# Reading an antibody interface on the FtsQ POTRA domain

Our target was the POTRA domain of the cell division protein FtsQ from Alcanivorax borkumensis: YPIRKVGVDGVTDVRRQQQIETALAALVREENYFSVPLEEIYQQSQGLSWVEEVSVRRQWPDTVVLTVEER

Our starting binder was an antibody Fv: VH: EVQLQQSGGELAKPGASVKMSCKSSGYVSAFPFMHWAKQAAGAGLEWIGYIMPNFGKTAYNAAFKGKATLAADKSSSTAYMAAAALTSEDSAVYYCARDDPADGIYWGQGTTLTVSS VL: DVLMTQAPLTLPVSLGDQASISCRSSQALVTGFGSNLLEWYLQKPGQSPALLIYKASNRYSGVPDRFSGSGSGTDFTLKISRVEAEDLGVYYCFQARYEPFTFGGGTKLEIK

The site lay mainly on helices. The heavy chain (HC) covered a hydrophobic patch around the target's Ala23, Leu27 and Leu48, while the light chain (LC) met a more polar edge including Arg15, Glu21 and Arg29. I'll mark binder residues HC or LC, so unmarked residues are the target's. Numbering is sequential along each chain, not an antibody scheme.

Every structure and binding effect here was computed and would need testing at the bench.

## HC phenylalanine 31 to tryptophan, HC isoleucine 105 to aspartate

This variant scored below the starting design, which was kept. HC Phe31 in CDR-H1 had nestled among Ala23, Leu27, Gln44, Ser45 and Leu48, while HC Ile105 in CDR-H3 only grazed Arg15. Tryptophan may have been too bulky, but no reliable complex emerged, and neither mutation could be singled out.

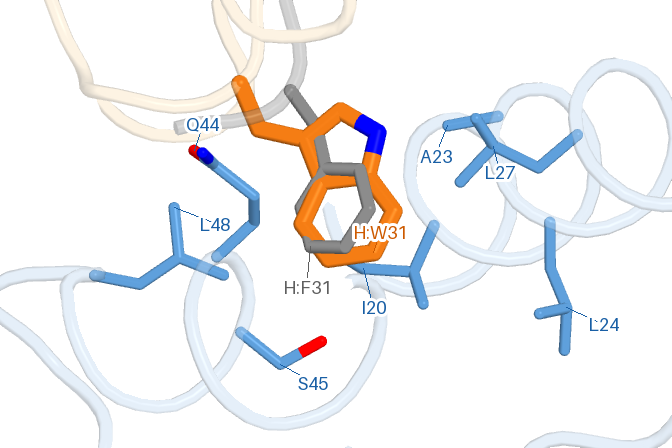
HC phenylalanine 31 to tryptophan near Ala23, Leu27 and Leu48, with the old side chain gray, the new one orange and target residues blue. In every panel, a dashed line is a polar contact in that particular model; the description keeps to bonds found in a majority of the models.

## LC asparagine 58 to alanine, LC tyrosine 60 to phenylalanine

The pair was predicted to bind worse than the starting design and was dropped. These CDR-L2 residues had brushed Val14 and Arg15, respectively. Both mutations removed polar groups, but without a dependable model the cause stayed open.

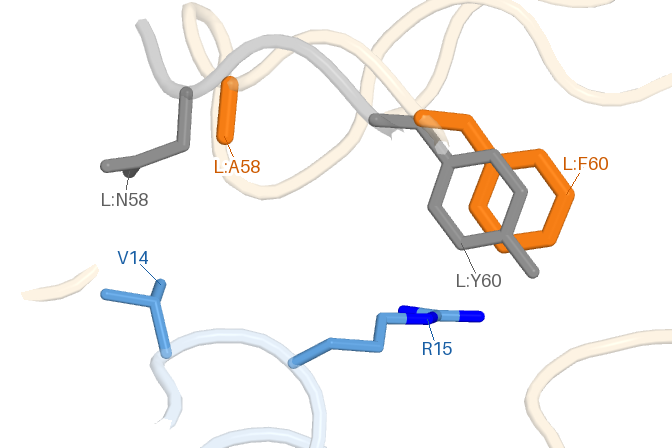
LC asparagine 58 to alanine and LC tyrosine 60 to phenylalanine, with Val14 and Arg15.

## HC asparagine 54 to serine, LC leucine 37 to valine

Here the variant scored far above the starting design, and both mutations were carried forward. HC Ser54 in CDR-H2 kept the asparagine's slight contact with Glu40 and Gln44. LC Val37 in CDR-L1 still skimmed Gln18 and now Thr22 too. Smaller side chains may have eased the fit, though these contacts hardly explained so large a gain.

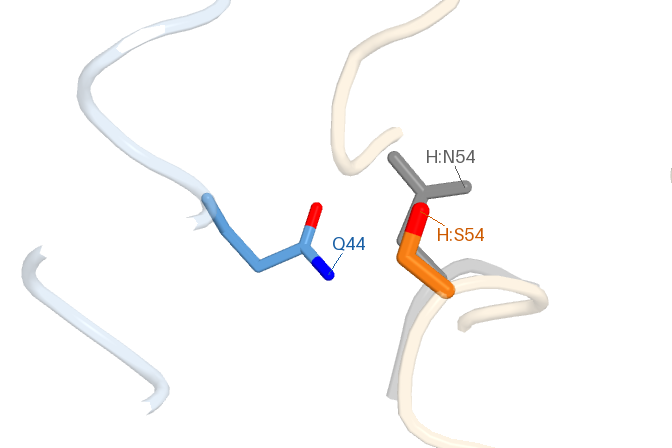
HC asparagine 54 to serine beside Gln44.

## HC phenylalanine 33 to leucine

Predicted binding was worse than for the best design so far, so the phenylalanine stayed. Its ring, in CDR-H1, had covered Thr22, Ala23 and Ala26, and leucine lost Ala26. HC Tyr50 picked up that contact, and hydrogen bonds formed elsewhere. Alanines leave a shallow helix surface, which the broad ring probably covered better in this setting.

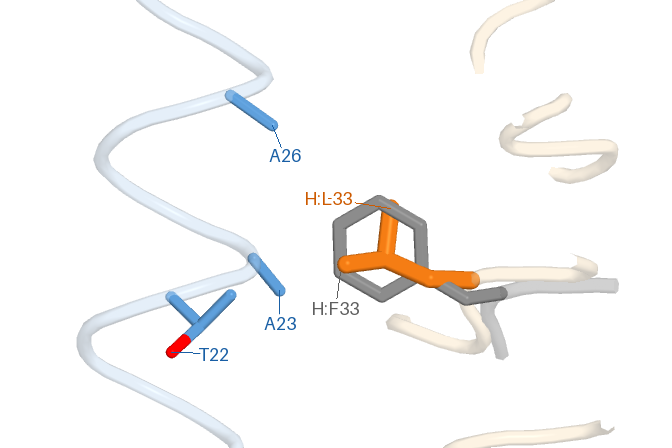
HC phenylalanine 33 to leucine against Thr22, Ala23 and Ala26.

## HC alanine 102 to glutamate, LC alanine 96 to threonine

This variant was predicted to bind better and became the best design so far. In CDR-H3, HC Ala102 had only grazed Arg16 and Trp50, whereas glutamate reached Ser49 and hydrogen-bonded to its side chain and backbone. LC Thr96 in CDR-L3 added a faint contact with Thr22. The hydrogen bonds plausibly helped, but the mutations were not tested apart.

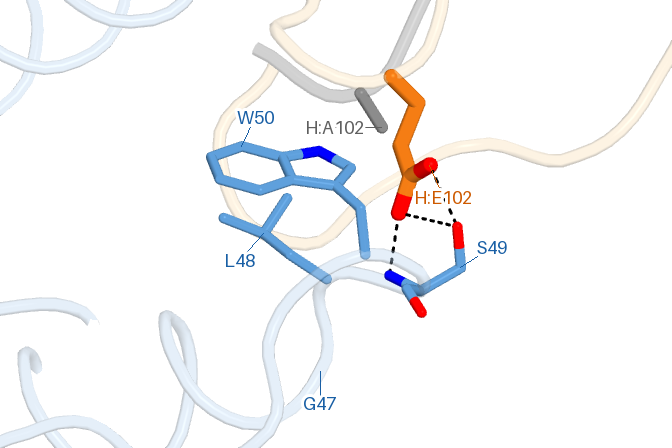
HC alanine 102 to glutamate near Leu48, Ser49 and Trp50.

## HC proline 32 to methionine

The single mutation scored above the best design so far and was adopted. Neither residue at this CDR-H1 position held a steady contact with the target. Next door, however, HC Phe31 traded Gln44 for Leu66, and farther away LC Leu51 met Arg15. Removing proline's backbone constraint may have let the neighboring ring settle deeper.

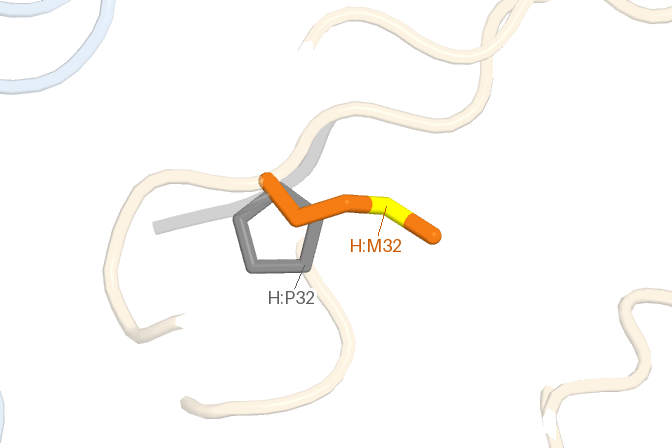
HC proline 32 to methionine, with no target residue close enough to draw.

## HC phenylalanine 55 to methionine, LC phenylalanine 33 to serine

The variant scored about level with the best design so far and was not kept. In CDR-H2, methionine retained the ring's contacts with Leu27, Glu40 and Ile41, exchanging Gln44 for Pro37. In CDR-L1, serine gave up packing along Lys5, Val6, Gly7 and Thr63 and merely brushed Glu21. New backbone hydrogen bonds from the HC to Gln44 and Arg29 may have compensated.

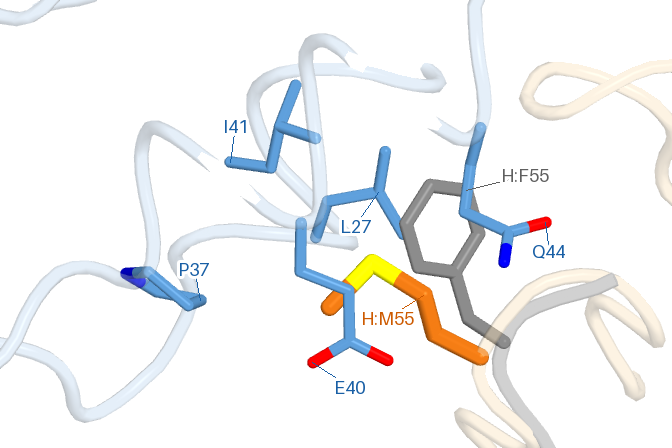
HC phenylalanine 55 to methionine among Leu27, Pro37, Glu40, Ile41 and Gln44.

## HC phenylalanine 33 to leucine, HC phenylalanine 55 to threonine

Predicted binding hardly changed, and the best design so far stood. HC Leu33 packed only against Thr22, and HC Thr55 lost the ring's close fit around Leu27. Meanwhile HC Lys57 reached Leu27 and the HC Thr58 backbone bonded to Arg29. Leucine's earlier cost thus seemed to depend on its surroundings.

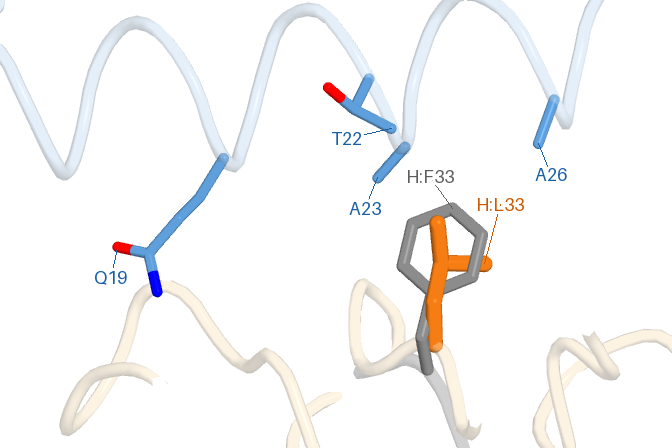
HC phenylalanine 33 to leucine near Gln19, Thr22, Ala23 and Ala26.

## HC phenylalanine 33 to tyrosine, LC tyrosine 60 to lysine

This pair was predicted to bind far worse than the best design so far and was discarded. HC Tyr33 hydrogen-bonded to the Thr22 backbone but lost Ala26. LC Tyr60 had by now been packing against Arg15, and lysine made no lasting contact. A hydroxyl crowding the helix, or a positive charge near arginine, could have been responsible.

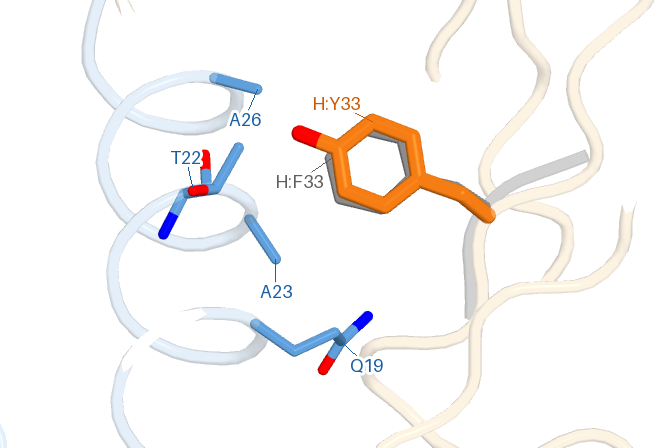
HC phenylalanine 33 to tyrosine near Gln19, Thr22, Ala23 and Ala26.

## LC serine 35 to threonine, LC asparagine 36 to aspartate

These CDR-L1 mutations left predicted binding about where it was and were not retained. LC Thr35 grazed Glu21 just as serine had, and LC position 36 had no steady contact before or after. This fringe appeared tolerant of modest changes.

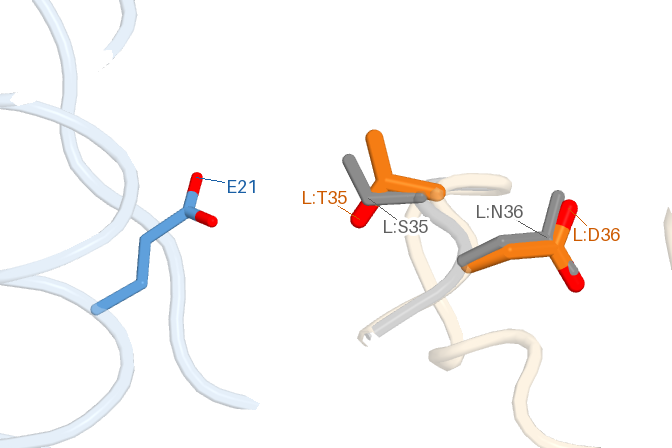
LC serine 35 to threonine and LC asparagine 36 to aspartate, with Glu21.

## HC methionine 52 to leucine, LC tyrosine 60 to phenylalanine

The variant scored much like the best design so far, which stayed. HC Leu52 in CDR-H2 held Leu27 but lost methionine's reach to Ala23. LC Phe60 still packed against Arg15, suggesting that the hydroxyl was dispensable in this background.

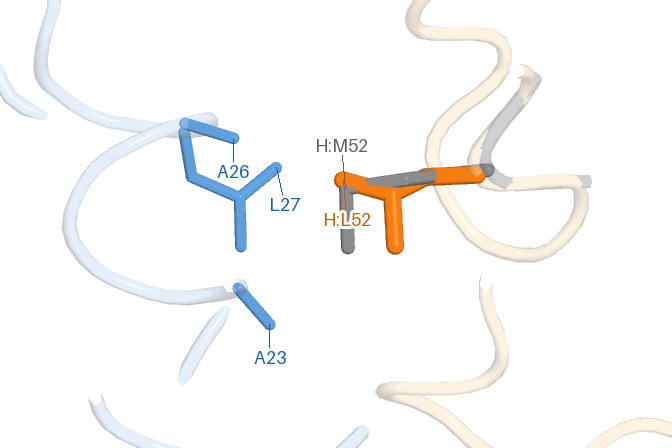
HC methionine 52 to leucine beside Ala23, Ala26 and Leu27.

## LC phenylalanine 33 to histidine, LC lysine 55 to glutamine

No clear change in binding was predicted, and neither mutation was kept. LC His33 exchanged packing around Lys5 and Val6 for a hydrogen bond to Glu21. LC Gln55 in CDR-L2 lost lysine's salt bridge to Glu21 but hydrogen-bonded to Gln18. This polar edge apparently accepted alternative partners.

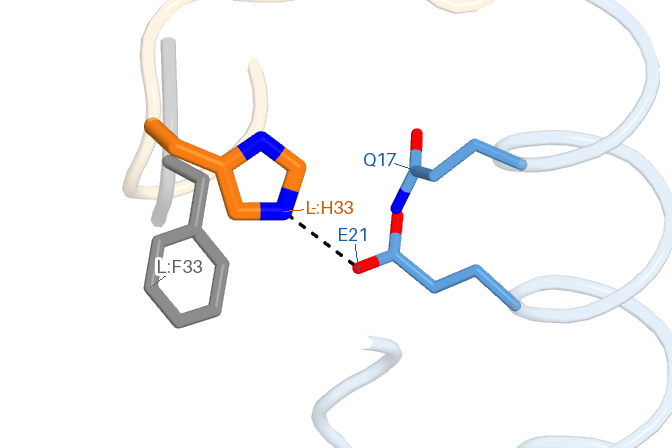
LC phenylalanine 33 to histidine near Gln17 and Glu21, with the old binder laid onto the new pose.

## HC phenylalanine 31 to leucine, HC methionine 52 to valine

The variant scored far below the best design so far and was set aside. HC Phe31 had packed against Ile20, Ala23, Leu27, Ser45, Leu48 and Leu66, with its backbone bonded to Gln19. Leucine kept only Ala23. HC Val52 lost both Ala23 and Leu27. Shrinking the two together probably left the hydrophobic center underfilled.

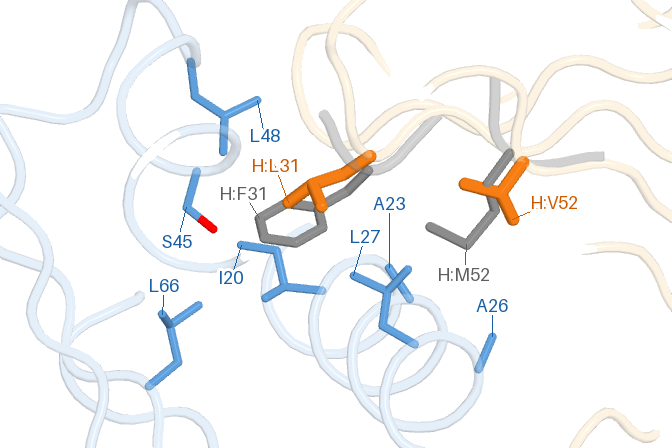
HC phenylalanine 31 to leucine and HC methionine 52 to valine, with Ile20, Ala23, Leu27, Leu48 and Leu66.

## HC aspartate 100 to threonine, LC glutamate 39 to lysine, LC arginine 97 to serine

Together these were predicted to bind better, giving a new best design so far. HC Asp100 in CDR-H3 had brushed Gln19, whereas the threonine's backbone hydrogen-bonded to Arg15. Its neighbor HC Pro101 gained a backbone bond to Arg15 and packing against Arg16 and Trp50, although HC Asp99 lost its salt bridge to Arg15.

LC Lys39 in CDR-L1 grazed Gln18 but no longer Arg15. In CDR-L3, LC Ser97 replaced a glancing contact between arginines with a bond from its backbone to Arg29. A reseated CDR-H3 and less repulsion near Arg29 may both have contributed.

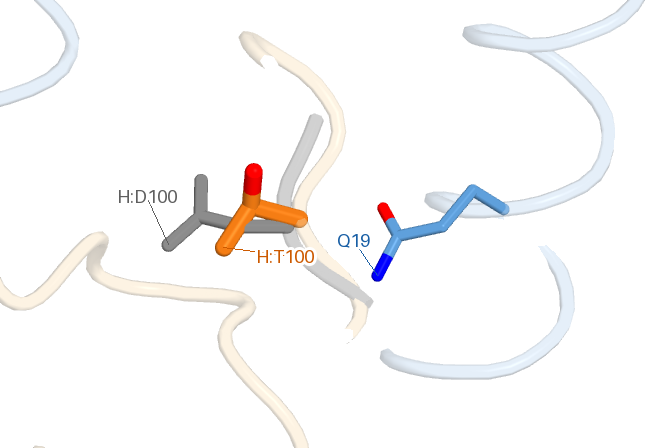
HC aspartate 100 to threonine beside Gln19.

## HC serine 29 to leucine, LC glycine 32 to phenylalanine

This variant scored below the best design so far and was dropped. In CDR-H1, HC Leu29 merely traded a light touch on Leu48 for one on Gln44. In CDR-L1, LC Gly32 had made a backbone-to-backbone hydrogen bond with Val6, which phenylalanine exchanged for packing against Arg4 and Lys5. Glycine may have allowed a closer approach to the strand, though HC Phe31 also lost Leu66.

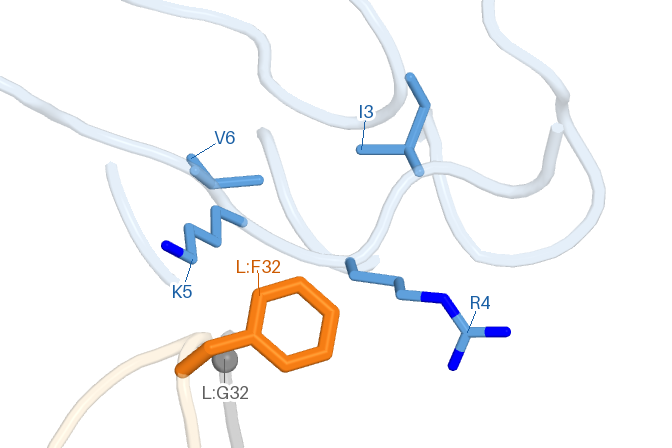
LC glycine 32 to phenylalanine near Ile3, Arg4, Lys5 and Val6.

## HC proline 101 to arginine, LC glycine 32 to phenylalanine

Binding was predicted to be far worse than for the best design so far, which remained. HC Pro101 had fitted against Arg16, Gln19, Ile20 and Trp50, and LC Gly32 against the Val6 backbone. No trustworthy complex formed. A long, positive side chain beside Arg15 and Arg16 seemed a likely liability, but it was never tested alone.

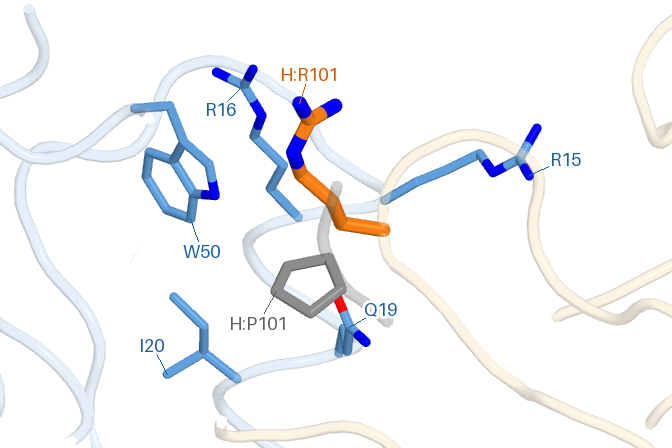
HC proline 101 to arginine among Arg15, Arg16, Gln19, Ile20 and Trp50.

## The resulting design and the target's preferences

The best design overall carried HC Met32, Ser54, Thr100 and Glu102 with LC Val37, Lys39, Thr96 and Ser97. It scored far above the start, with a confidently modelled interface.

Its sequences were: VH: EVQLQQSGGELAKPGASVKMSCKSSGYVSAFMFMHWAKQAAGAGLEWIGYIMPSFGKTAYNAAFKGKATLAADKSSSTAYMAAAALTSEDSAVYYCARDTPEDGIYWGQGTTLTVSS VL: DVLMTQAPLTLPVSLGDQASISCRSSQALVTGFGSNVLKWYLQKPGQSPALLIYKASNRYSGVPDRFSGSGSGTDFTLKISRVEAEDLGVYYCFQTSYEPFTFGGGTKLEIK

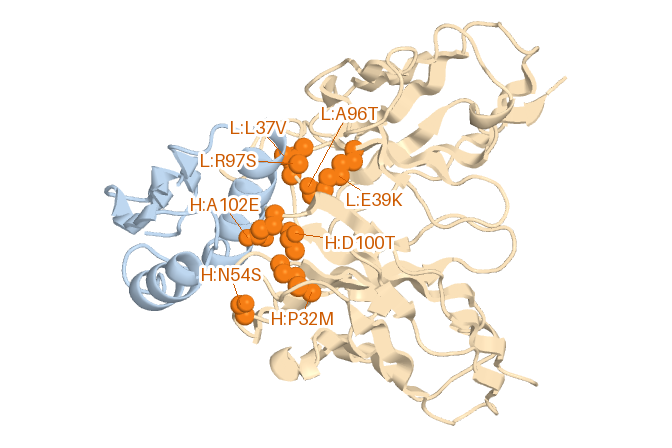
The final complex, with the target pale blue, the binder pale orange and side chains that differ from the start as orange spheres.

So what did this target want? The predictions favored a well-filled hydrophobic center: phenylalanine at HC 31 among Ile20, Ala23, Leu48 and Leu66, with methionine or leucine at HC 52 against Leu27. Phenylalanine was the safest choice at HC 33, while HC 55 was more forgiving.

Around that center, they favored compact residues and backbone hydrogen bonds: HC Thr100 and Pro101 at Arg15 and Arg16, HC Ser54 at Gln44, LC Gly32 at Val6 and LC Ser97 at Arg29. HC Glu102 supplied a hydrogen-bond acceptor, finally for Trp50, and LC Glu99 a negative charge for Arg29. A ring at LC 60 lay against Arg15.

With the caution that most mutations came in groups, the predictions argued against resizing HC 31, shortening HC 52 to valine, adding a hydroxyl at HC 33, adding bulk at LC 32, and placing positive charges at HC 101 or LC 60.